# Mutations in a minibinder against bacterial orotate phosphoribosyltransferase

Target, bacterial orotate phosphoribosyltransferase: MTMKERLMELILQHAFRYSDTPAFKLVHGGLSKFYFNCKSVTLDPEGQVLIGNLIYRAVRDLKIDAVGGLTLGADPMANATAYTSWLEKDPIQCFVVRKKAKDHGTASLIEGKVKAGNRVVVLDDVITTGGSTLQAVAACRSAGLQVVKAVVLVDRQEMDGRQNILKEVPELEALVTRDEIFERFSRKKNQ

Starting binder: QPPLIIIADDDIDIEDFFKAVEELGGYTPDEIEENIRRGYEEGILSLYQYQTQLKYLKEYRRRRQ

The two are predicted to dock like this:
């Protein structure tokens, strides 16, 4: 069983819910049949090992300085990646993008050891419209960081998140897509 | 009993919560509160989501009075 296959099992077991009638209200649209509570995986010890290794592999050849994203969804993913990079003897910093500036007079939204000119990857746990990811991208660019890629745990494949992000970021990788999860869910239900 | 409807954003801010509530047109605030409670009891909503959505709904009710 690959790391991605095991990650999909954890998502099915702990994060994913499905309803035959649309039951999950999305902020920017109607009702969906699909729910993802990805914090049940990103805060899980095995989940963190899998996510840290998969993200590290997704970014290790990009010569980046740091990974991070909008709090709170990205925080465990960034931590797991930084931890994995140390074990791999290829250190990558992690950072956190705050939703609100620390003070009103000097807006620094970013916590972490990053500086202008650094090349970074932006993380997110679940994308819908891509709004939270793009908020983190904008904050990184305002701090002088070069955002080279976004990596997300789950792409819901609803609300145009992928295309919205790709308008602003040159590359997007989803560790898992809704279609992949739902196909696996459907096979288990039919057995 | 109205269908169980869960507001499906674990990092939702108060303005987006209000928008979601308004877009759920056929539900009263009491019905939305019951859906939040059932979502928590059924293990769909985390404790944080539950407390946050109840807090936001309290403010929603206040503004409509």
């Amino acid at each position: 069983m690959t790391m991605k296959e095991r990650l999909m099992e954890l998502i099915l077991q702990h994060a994913f819910r499905y309803s035959d009638t649309p039951a999950f209200k999305l902020v920017h649209g109607g009702l969906s049949k699909f729910y993802f509570n990805c914090k049940s995986v990103t805060l899980d010890p095995e989940g963190q090992v899998l996510i840290g290794n998969l993200i590290y592999r997704a970014v290790r050849d990009l010569k980046i300085d740091a990974v991070g994203g909008l709090t709170l969804g990205a925080d465990p993913m960034a931590n797991a990646t930084a931890y994995t990079s140390w074990l791999e003897k290829d250190p990558i910093q992690c950072f956190v993008v705050r939703k609100k500036a620390k003070d009103h007079g000097t807006a620094s939204l970013i916590e972490g050891k990053v500086k202008a000119g650094n090349r970074v990857v932006v993380l997110d746990d679940v994308i819908t419209t891509g709004g939270s990811t793009l908020q983190a991208v904008a904050a990184c660019r305002s701090a002088g960081l070069q955002v080279v890629k976004a990596v997300v745990l789950v792409d819901r494949q609803e609300m145009d998140g992928r295309q919205n992000i790709l308008k602003e970021v040159p590359e997007l990788e989803a560790l898992v897509t809704r279609d992949e999860i739902f196909e696996r869910f459907s096979r288990k239900k039919n057995q | 009993q109205p269908p169980l409807i869960i507001i499906a954003d674990d990092d939702i801010d108060i303005e987006d919560f209000f928008k979601a509530v308004e877009e759920l047109g056929g539900y009263t605030p009491d019905e939305i509160e019951e859906n939040i409670r059932r979502g928590y009891e059924e293990g769909i909503l985390s404790l944080y989501q539950y407390q946050t959505q109840l807090k936001y709904l309290k403010e929603y009710r206040r503004r409509r009075q």

All structures and outcomes here were predicted computationally, and none was tested experimentally.

## I6Y, K19S and L24Q

The first candidate combined I6Y, K19S and L24Q. Binder I6 had formed backbone hydrogen bonds with target A23 and K25 and packed against F24. Binder K19 had grazed target H28, and L24 had rested on target K25.

Introducing these mutations sharply lowered predicted affinity, so the starting binder remained the working design. No reliable bound arrangement emerged, leaving the cause unresolved.

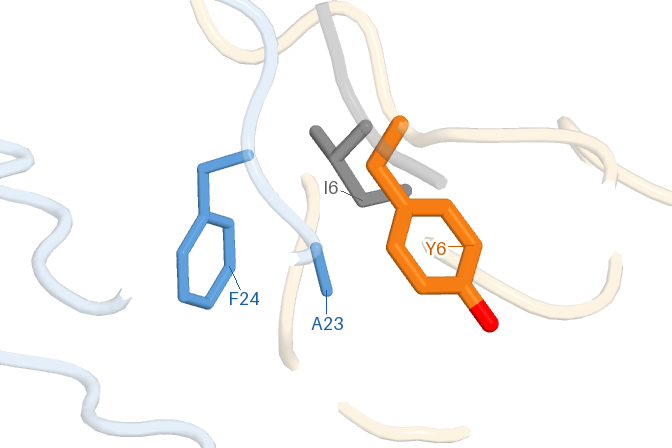
I6Y, with the old side chain in gray, the new one in orange, and target A23 and F24 in blue. Only one of the repeated predictions is pictured each time, with dashes for its possible hydrogen bonds; the description keeps to bonds found in a majority of the models.

## F18S and L24M

F18S and L24M altered the binder's first helix, where F18 had made no stable target contact and L24 had lain against target K25.

Predicted affinity improved, and this candidate became the working design. M24 still packed against target K25, S18 made no stable contact, and binder A20 gained packing with target V27. That packing may have helped, but neither mutation could be credited alone.

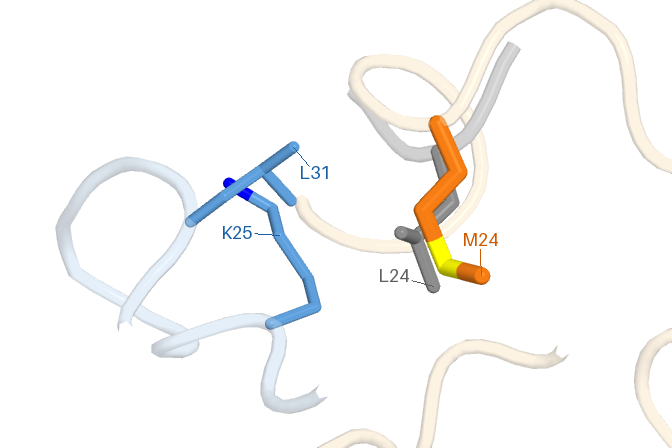
L24M beside target K25 and L31.

## D10P, I12V and G43P

D10P, I12V and G43P changed three binder loop residues. D10 had hydrogen-bonded to target S132, I12 had packed against target V27, and the G43 backbone had hydrogen-bonded to target R17.

The candidate was a large predicted regression from the working design and was discarded. It could not be placed confidently on the target. Proline restricts backbone geometry and lacks an amide hydrogen, so either proline may have distorted its loop.

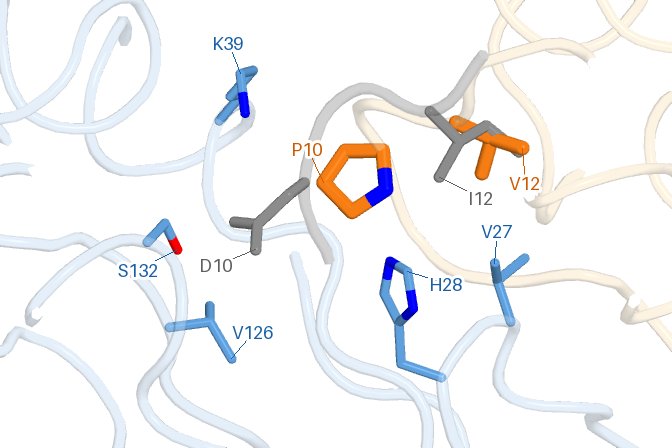
D10P and I12V laid onto the earlier design's pose, near target V27, H28, K39, V126 and S132.

## L4V and I12T

Before L4V and I12T, binder L4 had contacted target A23 and L31, and I12 had contacted target V27.

The pair made the binder bind better in the prediction and was carried forward. V4 packed against target K25 and L31, while T12 stayed on V27. Binder D10 gained a salt bridge to target K39 and I44 gained packing with target R17, although A8 and D9 lost packing with target V27 and V126, respectively. The new charge pair plausibly contributed.

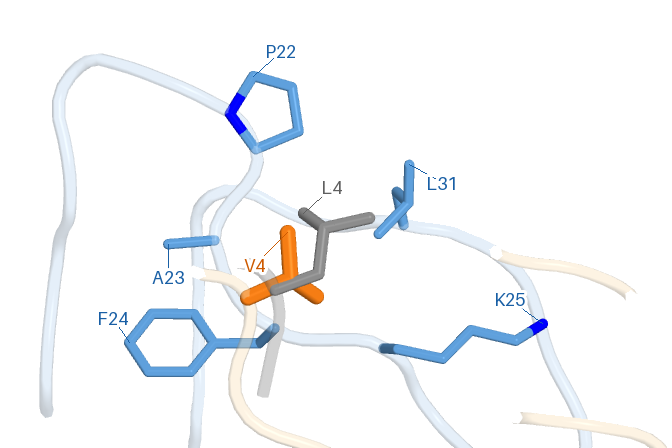
L4V among target P22, A23, F24, K25 and L31.

## M24F and G43Y

M24F and G43Y added two aromatic rings. Binder M24 had packed against target K25, and G43 had made a backbone hydrogen bond to target R17.

Computed affinity went far down, and the working design stood. No dependable complex was obtained. Either ring may have been too bulky, or the loop may have needed glycine's flexibility.

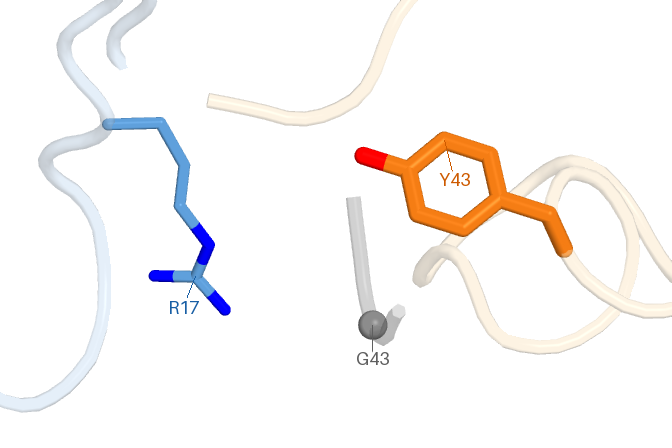
G43Y laid onto the earlier design's pose, beside target R17.

## A8L, E34A and E41R

The next candidate carried A8L, E34A and E41R. Binder A8 had brushed target V27, while E34 and E41, in the second helix, had no persistent target partners.

Introducing them raised predicted affinity, and all three were kept. Their own contacts were unchanged, but binder D9 gained packing and D16 a hydrogen bond with target H28, while I44 lost packing with target F24. The benefit may have been indirect, through loop positioning or reduced negative charge.

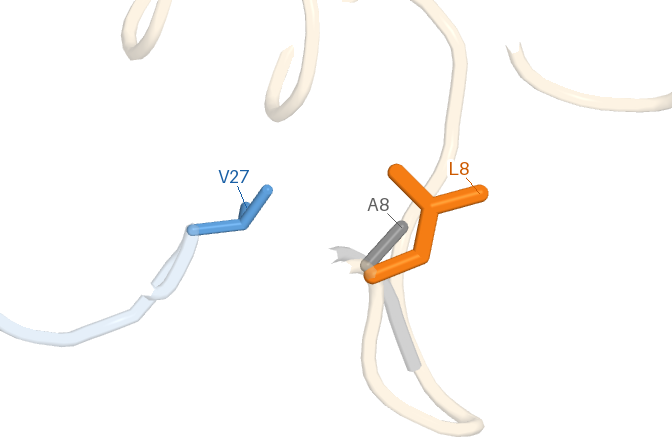
A8L beside target V27.

## P3S and D16E

P3S replaced a binder residue that had lightly touched target A23. D16E lengthened one that had both packed against and hydrogen-bonded to target H28.

Predicted affinity stayed about level, and the working design was unchanged. S3 still grazed target A23 and E16 kept the hydrogen bond, though its H28 packing and binder A20's packing with target V27 were lost. Either acidic side chain appeared able to reach the histidine.

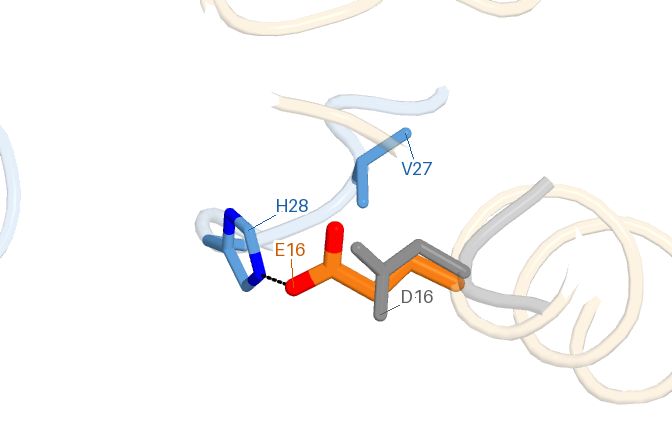
D16E near target V27 and H28.

## I5T, I7L, A20L and Q49T

This candidate combined I5T, I7L, A20L and Q49T. Binder I5 by now held the backbone pairing with target A23 and K25 originally made by I6. Binder I7 had paired with the backbone of target K25 and V27 and packed against F24, L26 and Y35. Binder A20 had contacted target K25 and V27, and Q49 had grazed target Y35.

The result was a large predicted regression and was not adopted. T5 and L20 preserved their positions' contacts, but L7 lost target L26 and the V27 hydrogen bond, and T49 had no stable partner. Binder D9 and D16 lost interactions with target H28, while I44 gained a backbone hydrogen bond to target Y35. Isoleucine's strand-favoring shape may have suited position 7 better, although this was not isolated.

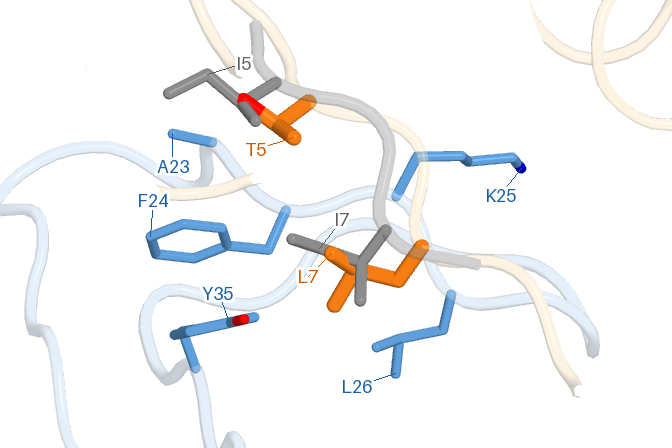
I7L and I5T with target A23, F24, K25, L26 and Y35.

## Q1S and M24L

Q1S changed the binder's first residue, which had no stable contact, and M24L restored leucine where methionine had packed against target K25.

The binder was predicted to bind about the same, so neither mutation was taken up here. S1 remained unengaged and L24 kept the packing, suggesting that either aliphatic residue could cover the lysine's hydrocarbon stem.

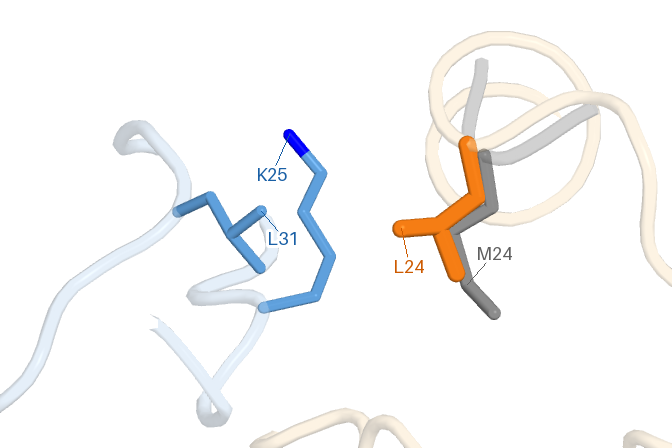
M24L beside target K25 and L31.

## I5F, D16E, M24L and K55E

I5F, D16E, M24L and K55E were made together. Binder I5 had paired with the backbone of target A23 and K25, D16 had engaged target H28, and M24 had rested on target K25. Binder K55 had no lasting contact.

Computed affinity went up, giving a new working design. F5 kept the backbone bonds and added packing against target F24. E16 retained the H28 hydrogen bond, L24 retained the K25 packing, and E55 stayed unengaged. Binder V4 lost packing with target K25 and L31, and D10 lost a backbone hydrogen bond to target K99. Because D16E and M24L had appeared in neutral candidates, the aromatic contact was a likely contributor, though K55E could not be excluded.

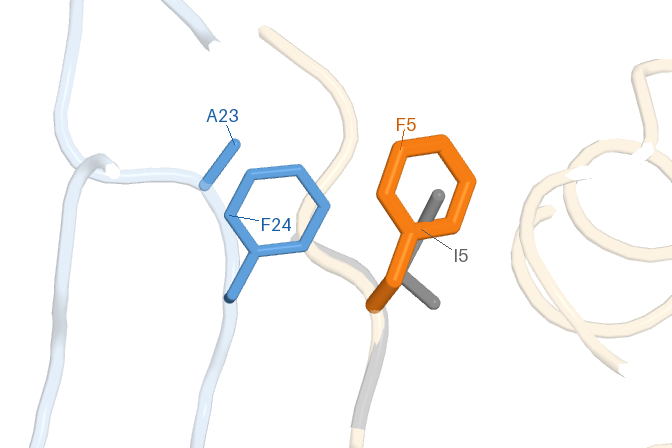
I5F beside target A23 and F24.

## F5I and L8D

F5I and L8D replaced binder F5, which had paired with the target strand and packed against its F24, and L8, which had skimmed target V27.

Introducing them lowered predicted affinity, and both were dropped. I5 packed against target K25 without the backbone bonds, and D8 grazed target H28. Binder V4 now paired with target A23, while I7 lost its bond to target K25 and its packing with L26. The strand appeared to have slipped out of register.

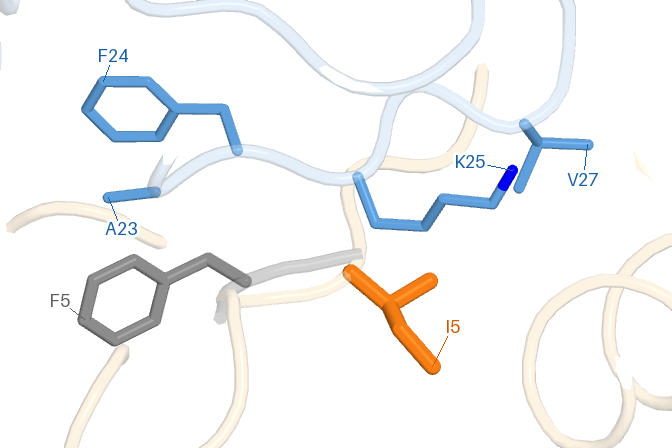
F5I with target A23, F24, K25 and V27.

## F5I and T12I

F5I was next combined with T12I. Binder F5 had lain against target F24, and T12 against target V27.

Predicted affinity was greatly diminished relative to the working design, which was retained. I5 kept the backbone pairing but lost target F24, and I12 still contacted V27. Binder I7 and D9 lost hydrogen bonds to target V27 and H28, respectively. The smaller, polar threonine may have supported a better loop conformation.

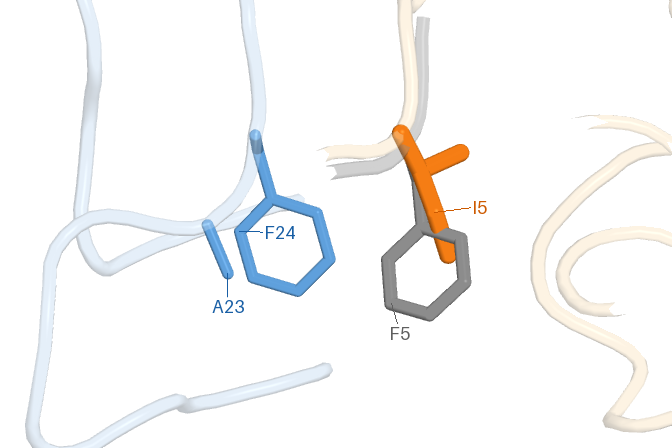
F5I near target A23 and F24.

## F5I and L8A

F5I and L8A restored two starting residues, removing the ring that had met target F24 and shortening the side chain that had grazed target V27.

This was a predicted regression and was set aside. I5 kept only the backbone pairing, and A8 still grazed V27. Binder V4, E16 and I44 gained packing, but D10 lost its hydrogen bond to the target L72 backbone. Every F5I candidate had now fared worse, supporting a role for the ring, although each carried a second mutation.

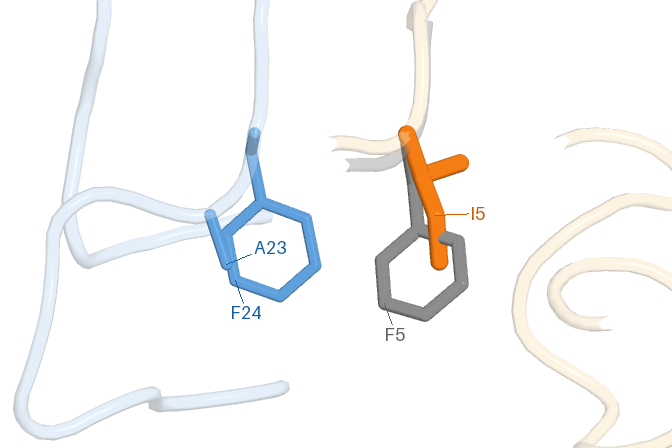
F5I alongside target A23 and F24.

## L8P and E16Y

Before L8P and E16Y, binder L8 had lightly touched target V27, and E16 had hydrogen-bonded to target H28.

The pair made the modelled binding worse and was not kept. P8 still brushed V27, while Y16 packed against target V27 and H28 without the hydrogen bond. Binder I7, D10 and I44 gained contacts, but the lost polar interaction or proline's rigidity may have outweighed them.

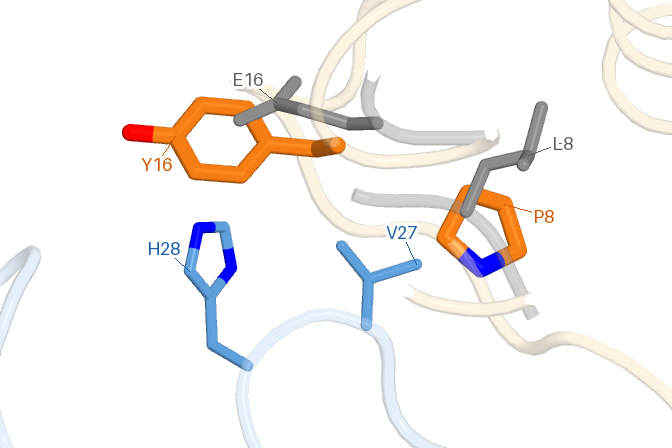
E16Y and L8P near target V27 and H28.

## I7F and L24E

I7F enlarged the binder strand residue seated against target F24, L26 and Y35. L24E placed a charge where leucine had covered target K25.

Computed affinity fell steeply, leaving the working design in place. F7 kept the same packing partners and backbone bonds, E24 formed a salt bridge with target K25, and binder A20 lost its packing there. These contacts did not readily explain so large a drop; crowding at position 7 or lost hydrophobic cover at 24 were possible causes.

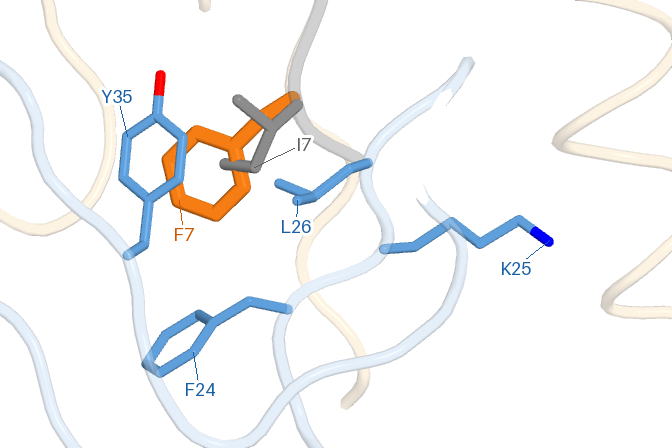
I7F among target F24, K25, L26 and Y35.

## V4I, I7S, D10G and L24R

This candidate carried V4I, I7S, D10G and L24R. Binder V4 had grazed target P22, A23, K25 and L31, and I7 had sat against target F24, L26 and Y35. Binder D10 had engaged target K39 and the L72 backbone, and L24 had packed against target K25.

Introducing the set greatly lowered predicted affinity, and it was rejected. No credible binding mode remained. The mutations removed a hydrophobic anchor and an acidic group and put a positive charge near a target lysine, any of which could have contributed.

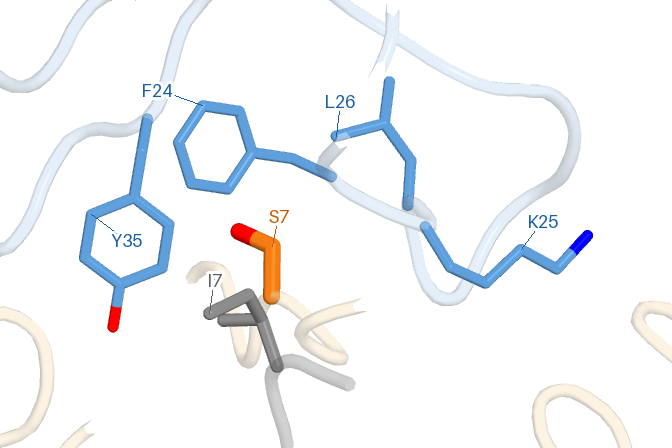
I7S with target F24, K25, L26 and Y35.

## V4F and L24D

V4F enlarged a binder residue with only glancing contacts to target P22, A23, K25 and L31, and L24D replaced the leucine on target K25.

Predicted affinity diminished, and the working design was kept. F4 packed against target A23, K25 and L31, and D24 formed a salt bridge with K25. Binder I6 lost its K25 packing, and D10 exchanged its hydrogen bond to target L72 for one to K99. As with L24E, a charge pair may have been a poor substitute for nonpolar packing, though neither mutation was tested alone.

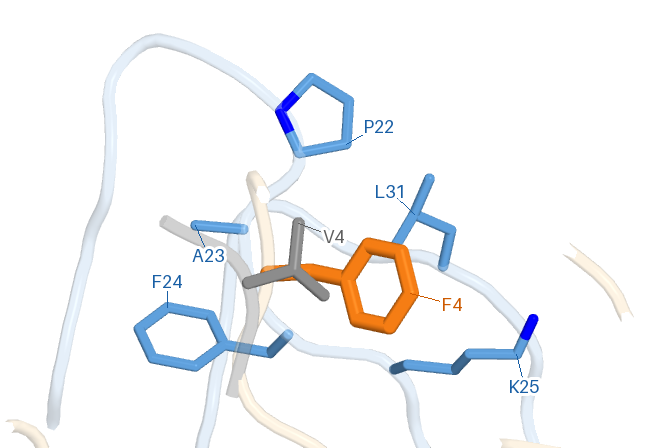
V4F among target P22, A23, F24, K25 and L31.

## The final design and what the predictions favored

The best design overall came from the I5F, D16E, M24L and K55E candidate: QPPVFIILDDDTDIEEFSKAVEELGGYTPDEIEANIRRGYREGILSLYQYQTQLEYLKEYRRRRQ

It differed from the start by L4V, I5F, A8L, I12T, D16E, F18S, E34A, E41R and K55E. It was predicted to bind far better, with a confidently modelled interface.

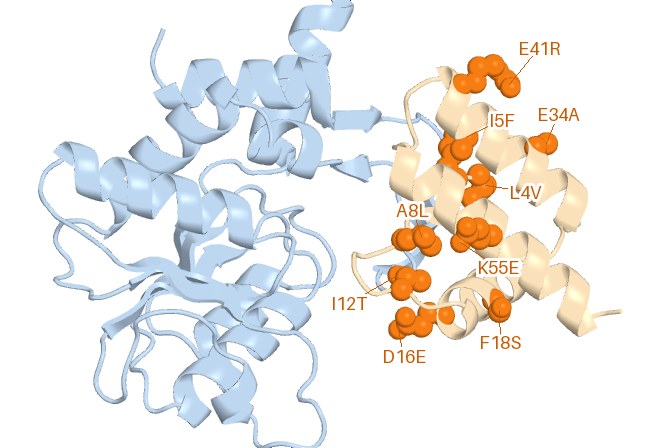
The final complex, with the target in pale blue, the binder in pale orange, and side chains that differ from the start as orange spheres.

The predictions favored a binder strand paired with the backbone of target A23, K25 and V27. It carried phenylalanine at position 5 against target F24, and isoleucine at 7 against target F24, L26 and Y35. Target K25 was best served by nonpolar packing from binder I6, A20 and leucine or methionine at 24, with E23 supplying the salt bridge.

Around this core, the favored contacts were largely acidic: binder D10 and D11 paired with target K39 and K99, while D9 and an aspartate or glutamate at 16 hydrogen-bonded to target H28. Binder T12 met target V27, the G43 backbone met target R17, and I44 met target Y35.

The predictions disfavored candidates that replaced binder F5, I7 or G43, put proline at 8 or 10, or placed a polar, charged or aromatic residue at 24. Because every candidate combined mutations, these single-position preferences remained inferences.